Researcher: The target is a DUF637 domain-containing protein from Erwiniaceae, possibly just one domain of it. The site is a mostly helical surface rich in hydrophobic side chains, and our binder is a 64-residue minibinder with two helices.

Target sequence: MRELNNNEIASVAGAGLFSDIGKGVGFLVGSVIDQGASAGGLTTSCVDAVTQLGGGIGKILELNISGAINDIGAGVVGLLKYAIDSVNSLSLSANA

Starting binder: SPSHEGRVAIVKAPVRPILVIARSPTRIMVDAAEAAGSREARRAARIERRANRMIRETERLIAQ

Modeller: All structures and binding outcomes here are computed, not measured. Each round is compared with the reference, meaning the best design so far.

Researcher: Begin with L19R/A22G/R43Y. On the binder, L19 grazes target L80, A22 rests against it, and R43 lies on target I69 while hydrogen bonding to N70. What is the predicted outcome?

Modeller: Greatly impaired binding, so the starting design stays. The variant has no reliable pose from which to read contacts. Arginine brings charge near a hydrophobic patch, glycine can loosen a helix, and tyrosine may lose the hydrogen bond, but these possibilities can't be separated.

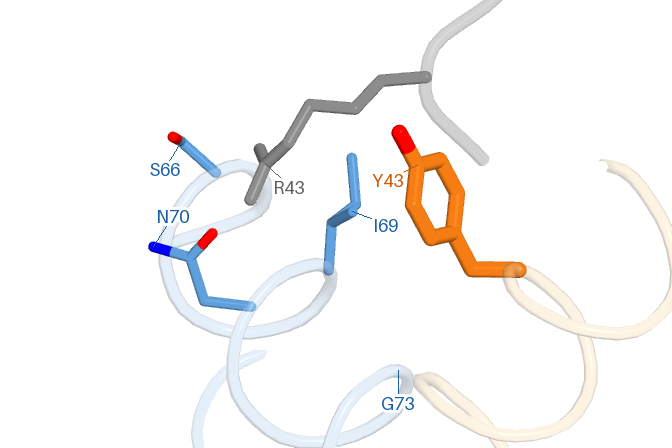
R43Y laid onto the earlier design's pose, with the old side chain gray, the new one orange, and target S66, I69, N70 and G73 blue. Dashes in these pictures mark polar contacts in a single prediction; some don't hold up in repeat predictions, and the text doesn't count them.

Researcher: In R7Q/T26V/I47M, binder R7 has no steady contact, T26 brushes target V76, and I47 covers target G73. Would swapping the reference for this variant improve predicted binding?

Modeller: No, it's a setback, and we don't keep it. V26 sits more fully against V76, M47 still covers G73, and Q7 stays free of the target. The contacts don't explain the loss.

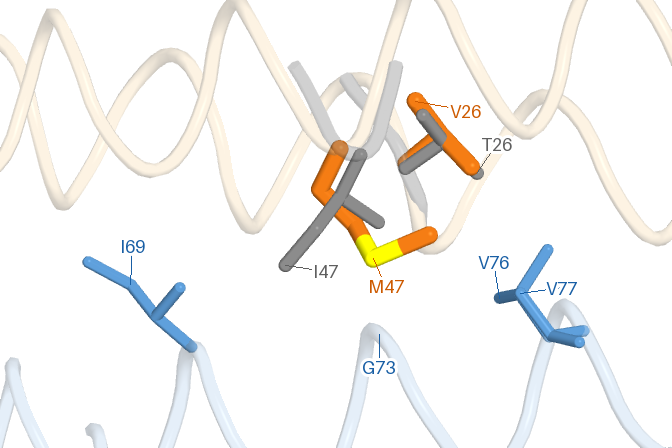
I47M and T26V with target I69, G73, V76 and V77.

Researcher: Take R7K/P25G/I62L. Binder R7 makes no lasting contact, P25 leans on target L53, and I62 just reaches target V87. Is the modelled binder less effective?

Modeller: No, more effective, and it becomes the reference. L62 settles against V87, G25 lightly touches target L53, I72 and V76, and K7 remains free. Binder I18, I21 and E57 gain contacts with target I33, L79 and I84, respectively. Removing a mid-helix proline may let the first helix seat better, though no replacement is tested alone.

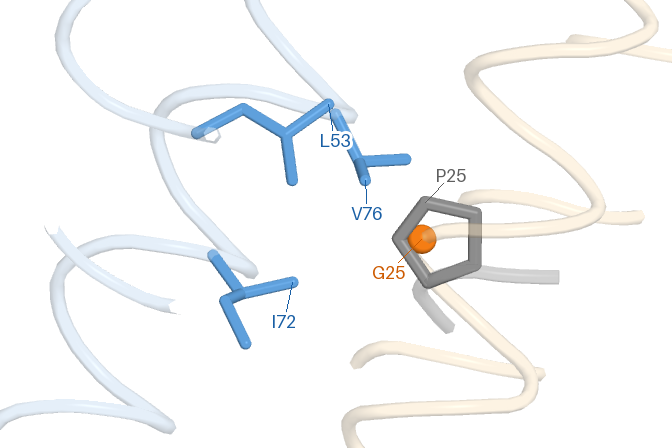
P25G with target L53, I72 and V76.

Researcher: With S1D/K7R/G25P, binder S1 and K7 lack steady contacts, while G25 skims target L53, I72 and V76. How is the computed favourability of binding affected?

Modeller: It drops sharply, so the reference stands. D1 and R7 make no steady contact. P25 returns to L53, and the contacts just gained by binder I18, I21 and E57 disappear. L62 is still present, which points toward proline reshaping the helix, although the other two replacements could contribute.

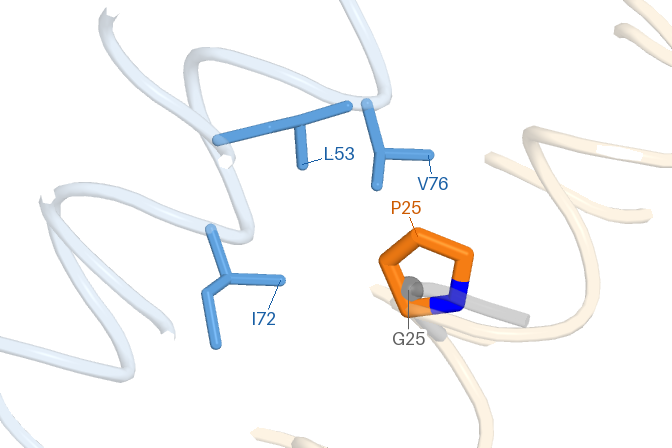
G25P with target L53, I72 and V76.

Researcher: Consider A33V/R50H/A51E. Binder A33 meets target I69, R50 lies on target V77 near the like-charged K81, and A51 grazes target V76 and L80. How would you characterise the prediction?

Modeller: Much weaker binding, and the reference is unchanged. V33 keeps I69, H50 hardly reaches V77, and E51 presses against V76 and L80. Binder E40 and L61 gain contacts while I21 loses one. A carboxylate against hydrophobic side chains is probably costly because it must shed water, and that may outweigh any relief of repulsion with K81.

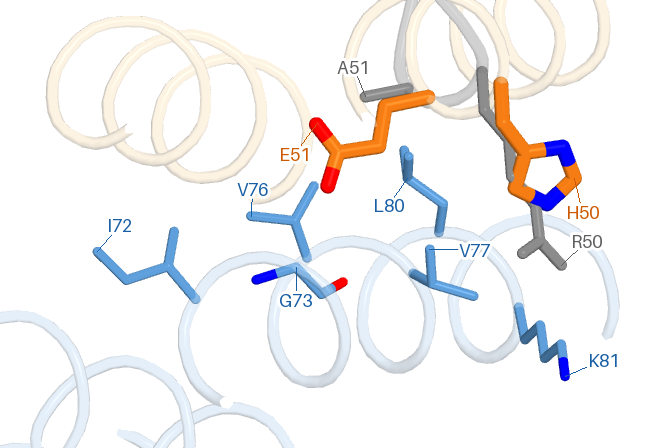
A51E and R50H with target I72, G73, V76, V77, L80 and K81.

Researcher: In P14I/A22S, binder P14 only brushes target I33, and A22 rests on target L80. Would this be an advance on the reference?

Modeller: Yes, a predicted improvement, and it's the new reference. I14 fits against target A37 and Y82, while S22 keeps L80. Binder V11 and V15 gain target V87 and A83, though I18 loses I33 and I21 loses L79. Isoleucine plausibly supplies both hydrophobic surface and the backbone hydrogen bond that proline lacks, but serine's share is unknown.

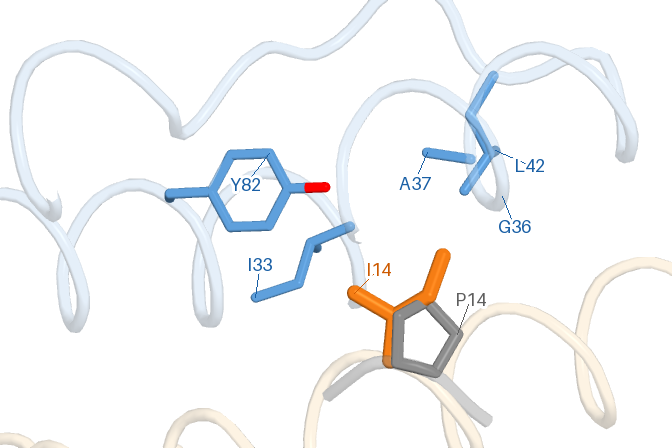
P14I with target I33, G36, A37, L42 and Y82.

Researcher: For V15M/A51V, binder V15 contacts target A83, and A51 skims target V76 and L80. Do these make the binder less effective?

Modeller: No, it's predicted to be about equally effective, so we keep the reference. M15 extends to target V87, and V51 fills in against V76 and L80. Binder I18, I21 and L61 gain contacts, but V11 loses target S86 and V87, and I14 loses Y82. Contact seems to be redistributed without net benefit.

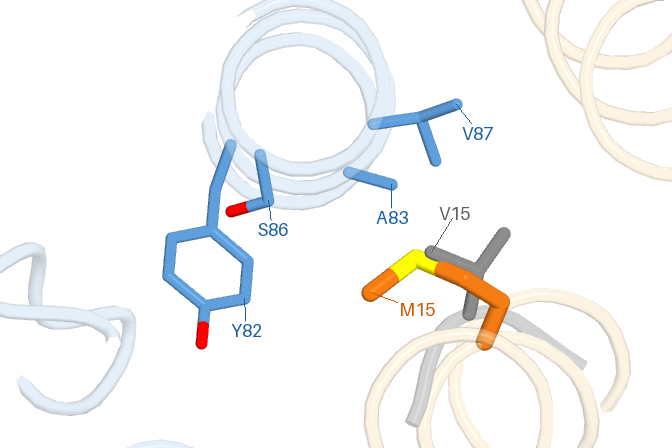
V15M with target Y82, A83, S86 and V87.

Researcher: Take I18V/S22M/A51R. Binder I18 lies against target L79 and Y82, S22 meets L80, and A51 lightly touches V76 and L80. What happens to the computed favourability?

Modeller: It falls a long way, and the reference holds. V18 adds target I33, M22 spans V76, L79 and L80, and R51 contacts V76. However, binder R50 loses target V77, and M54 loses K81 and I84. Two long side chains may crowd this patch and displace the second helix, and position 51 again puts charge beside hydrophobic residues.

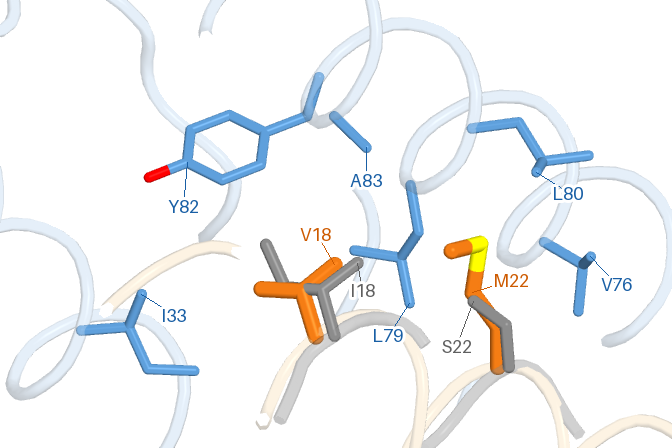
I18V and S22M with target I33, V76, L79, L80, Y82 and A83.

Researcher: In I18V/R43E, binder I18 contacts target L79 and Y82, while R43 lies on target I69 and hydrogen bonds to S66 and N70. What outcome is predicted?

Modeller: Essentially unchanged binding, so neither is carried forward. V18 keeps both partners, binder I21 regains L79, and E43 retains I69 without the hydrogen bonds. Those bonds therefore look dispensable. Valine's tolerance here also shifts suspicion for the previous round toward S22M and A51R.

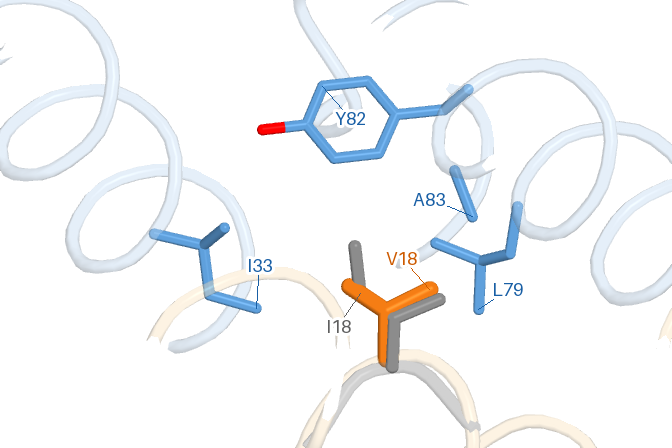
I18V with target I33, L79, Y82 and A83.

Researcher: With V8A/E40H, binder V8 touches target L90 and E40 touches target I69. Would swapping to this variant help?

Modeller: No, it's predicted to be a lateral move, and the reference stays. A8 still reaches L90, and H40 spreads across target I65, S66 and I69. Binder H4 and V15 gain target S93 and V87, while I14 loses Y82. The gains and losses may simply offset one another.

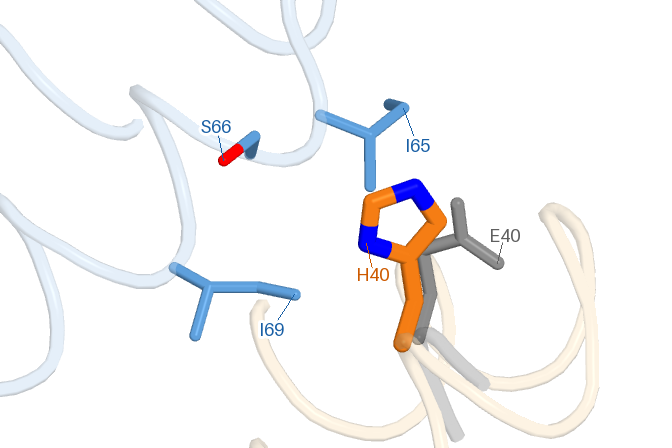
E40H with target I65, S66 and I69.

Researcher: For L19M/E57N, binder L19 grazes target L80 and E57 grazes target I84. Is the binder expected to be less effective?

Modeller: No, about as effective, leaving the reference in place. M19 and N57 make the same glancing contacts, so these positions probably contribute little with either residue.

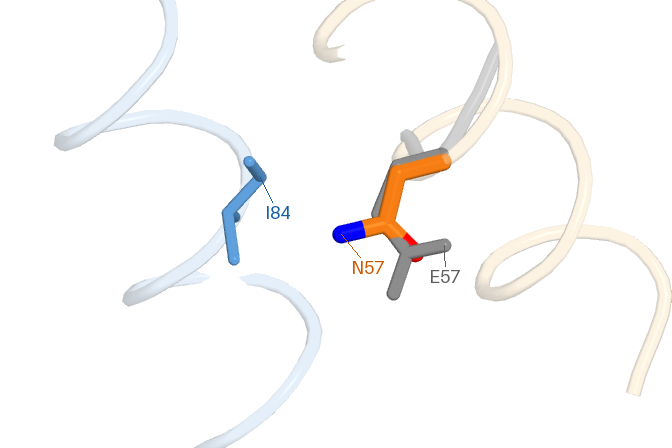
E57N with target I84.

Researcher: Consider T26I/E40H/A63E. Binder T26 brushes target V76, E40 lies on target I69, and A63 has no steady partner. How does predicted favourability respond?

Modeller: It hardly moves, and we retain the reference. I26 sits against V76, H40 again covers target I65, S66 and I69, and E63 stays free. Binder I14 loses target Y82, as in the other H40 variant, which may cancel the added contact.

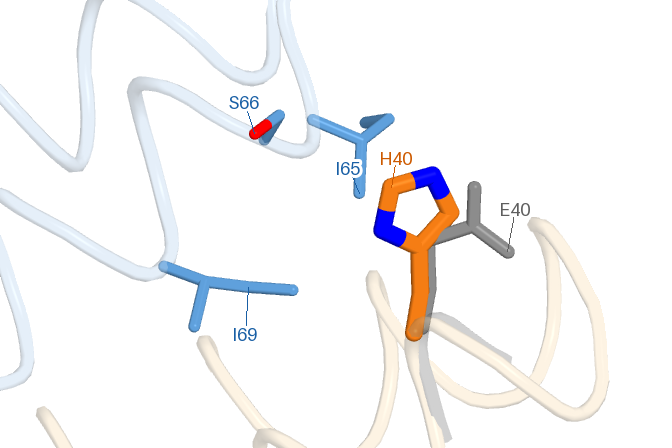
E40H with target I65, S66 and I69.

Researcher: In M54I/T58M, binder M54 spans target V77, L80, K81 and I84, while T58 skims L80, A83 and I84. Characterise the modelled binding.

Modeller: About the same, so the reference continues. I54 keeps only L80, but M58 reaches A83, I84 and target V87. Binder I21 gains target L79, R50 loses V77, and L61 and L62 lose V87. The new methionine appears to make up for coverage lost nearby.

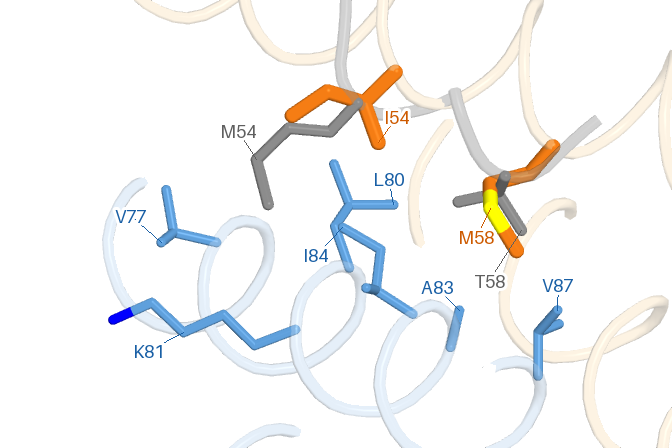
M54I and T58M with target V77, L80, K81, A83, I84 and V87.

Researcher: Take K7L/A32V. Binder K7 just reaches target L90, and A32 rests on target I60. Would it improve on the reference?

Modeller: No, the prediction is level, and neither is kept. L7 contacts target L42 and L90, V32 adds target I65, and binder R43 hydrogen bonds to the backbone of target S66. The contacts don't explain why these additions bring no gain.

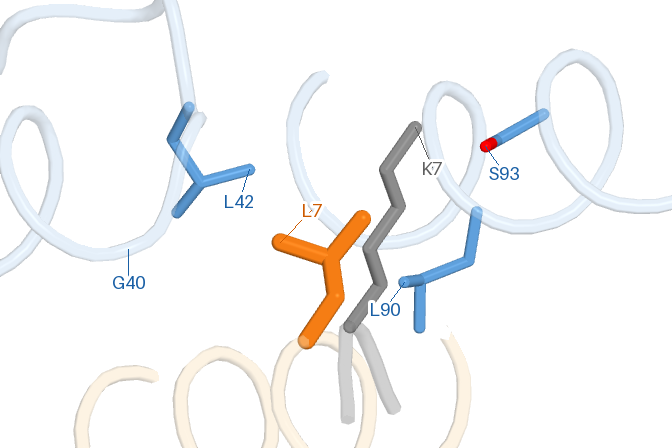
K7L with target G40, L42, L90 and S93.

Researcher: With G25M/I47Y, binder G25 lightly touches target L53, I72 and V76, and I47 covers target G73. Does this weaken the binder?

Modeller: No, predicted binding is similar, and the reference remains. M25 meets target L53 and I57, while Y47 covers I69, N70 and G73. Binder A32 shifts from target I60 to I65, and R43 and L61 gain contacts. Since methionine fits at 25, the trouble with proline is more likely its backbone than its size.

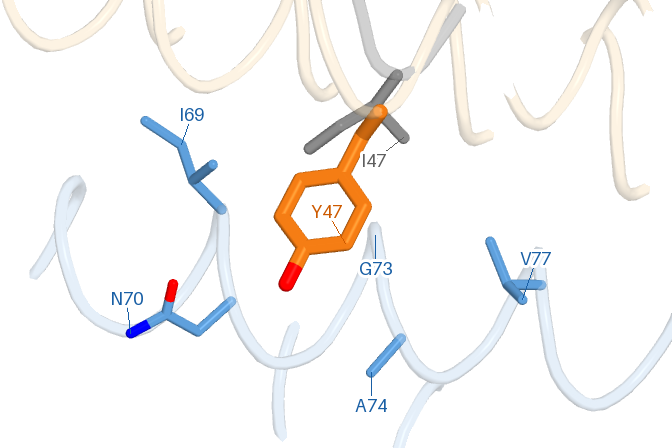
I47Y with target I69, N70, G73, A74 and V77.

Researcher: In P17I/V20D, neither binder P17 nor V20 has a steady target contact. How is the computed favourability affected?

Modeller: It goes up, making this the reference. I17 only grazes target I33, and D20 stays clear. Further along the helix, binder K7 and V11 gain target G40 and I10 gains A39, though V11 loses V87. Removing another proline may improve the helix's seating, and aspartate may suit an exposed position, but their effects aren't separated.

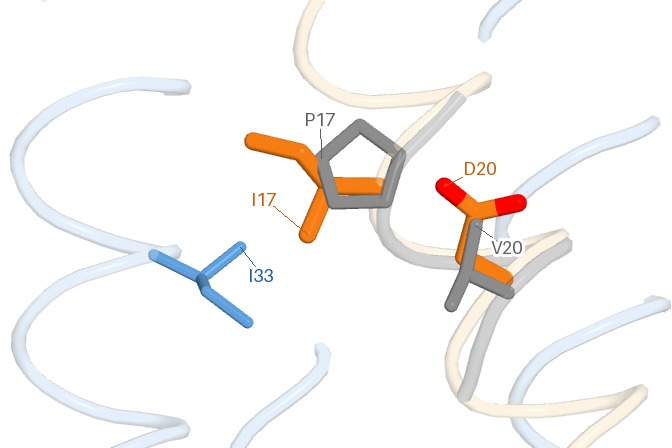
P17I and V20D with target I33.

Researcher: Which design is best overall?

Modeller: That one. It carries R7K/P14I/P17I/V20D/A22S/P25G/I62L, has a confidently modelled interface, and is predicted to bind far better than the start.

Final binder: SPSHEGKVAIVKAIVRIILDISRSGTRIMVDAAEAAGSREARRAARIERRANRMIRETERLLAQ

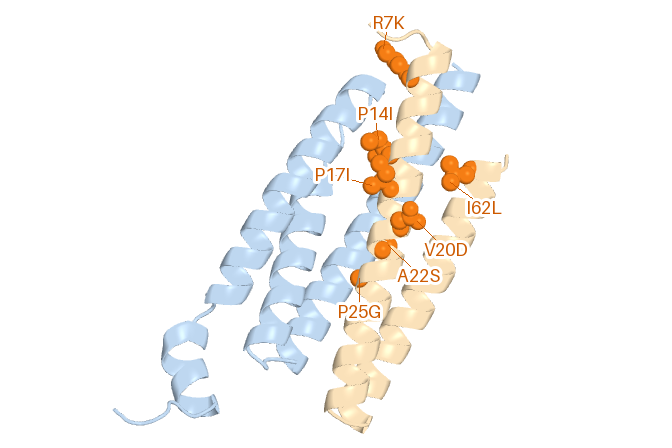
The final complex, with the target pale blue, the binder pale orange, and side chains that differ from the start as orange spheres.

Researcher: What does this target want from a binder?

Modeller: The predictions favour two helices presenting a long hydrophobic face. On the first, binder V11, I14, V15 and I18 cover the patch around target I33, G40, L79, Y82, A83 and L90, where medium aliphatic side chains suit. Binder M29, A32, A33 and A36 meet target I60, I65, I69 and I72. On the second, I47 covers target G73, M54 spans V77 to I84, and L61 and L62 meet V87. A long hydrophobic side chain at 54 or 58 seems useful, while the hydrogen bonds from 43 appear optional.

Near target L80, the predictions favour small, uncharged residues: alanine or serine at binder 22, and alanine or valine at 51. They disfavour charge at 51, bulk or glycine at 22, and proline within the first helix. Every improving round removes such a proline, whereas adding contacts alone often changes little. Because the replacements come in groups, these preferences remain inferences.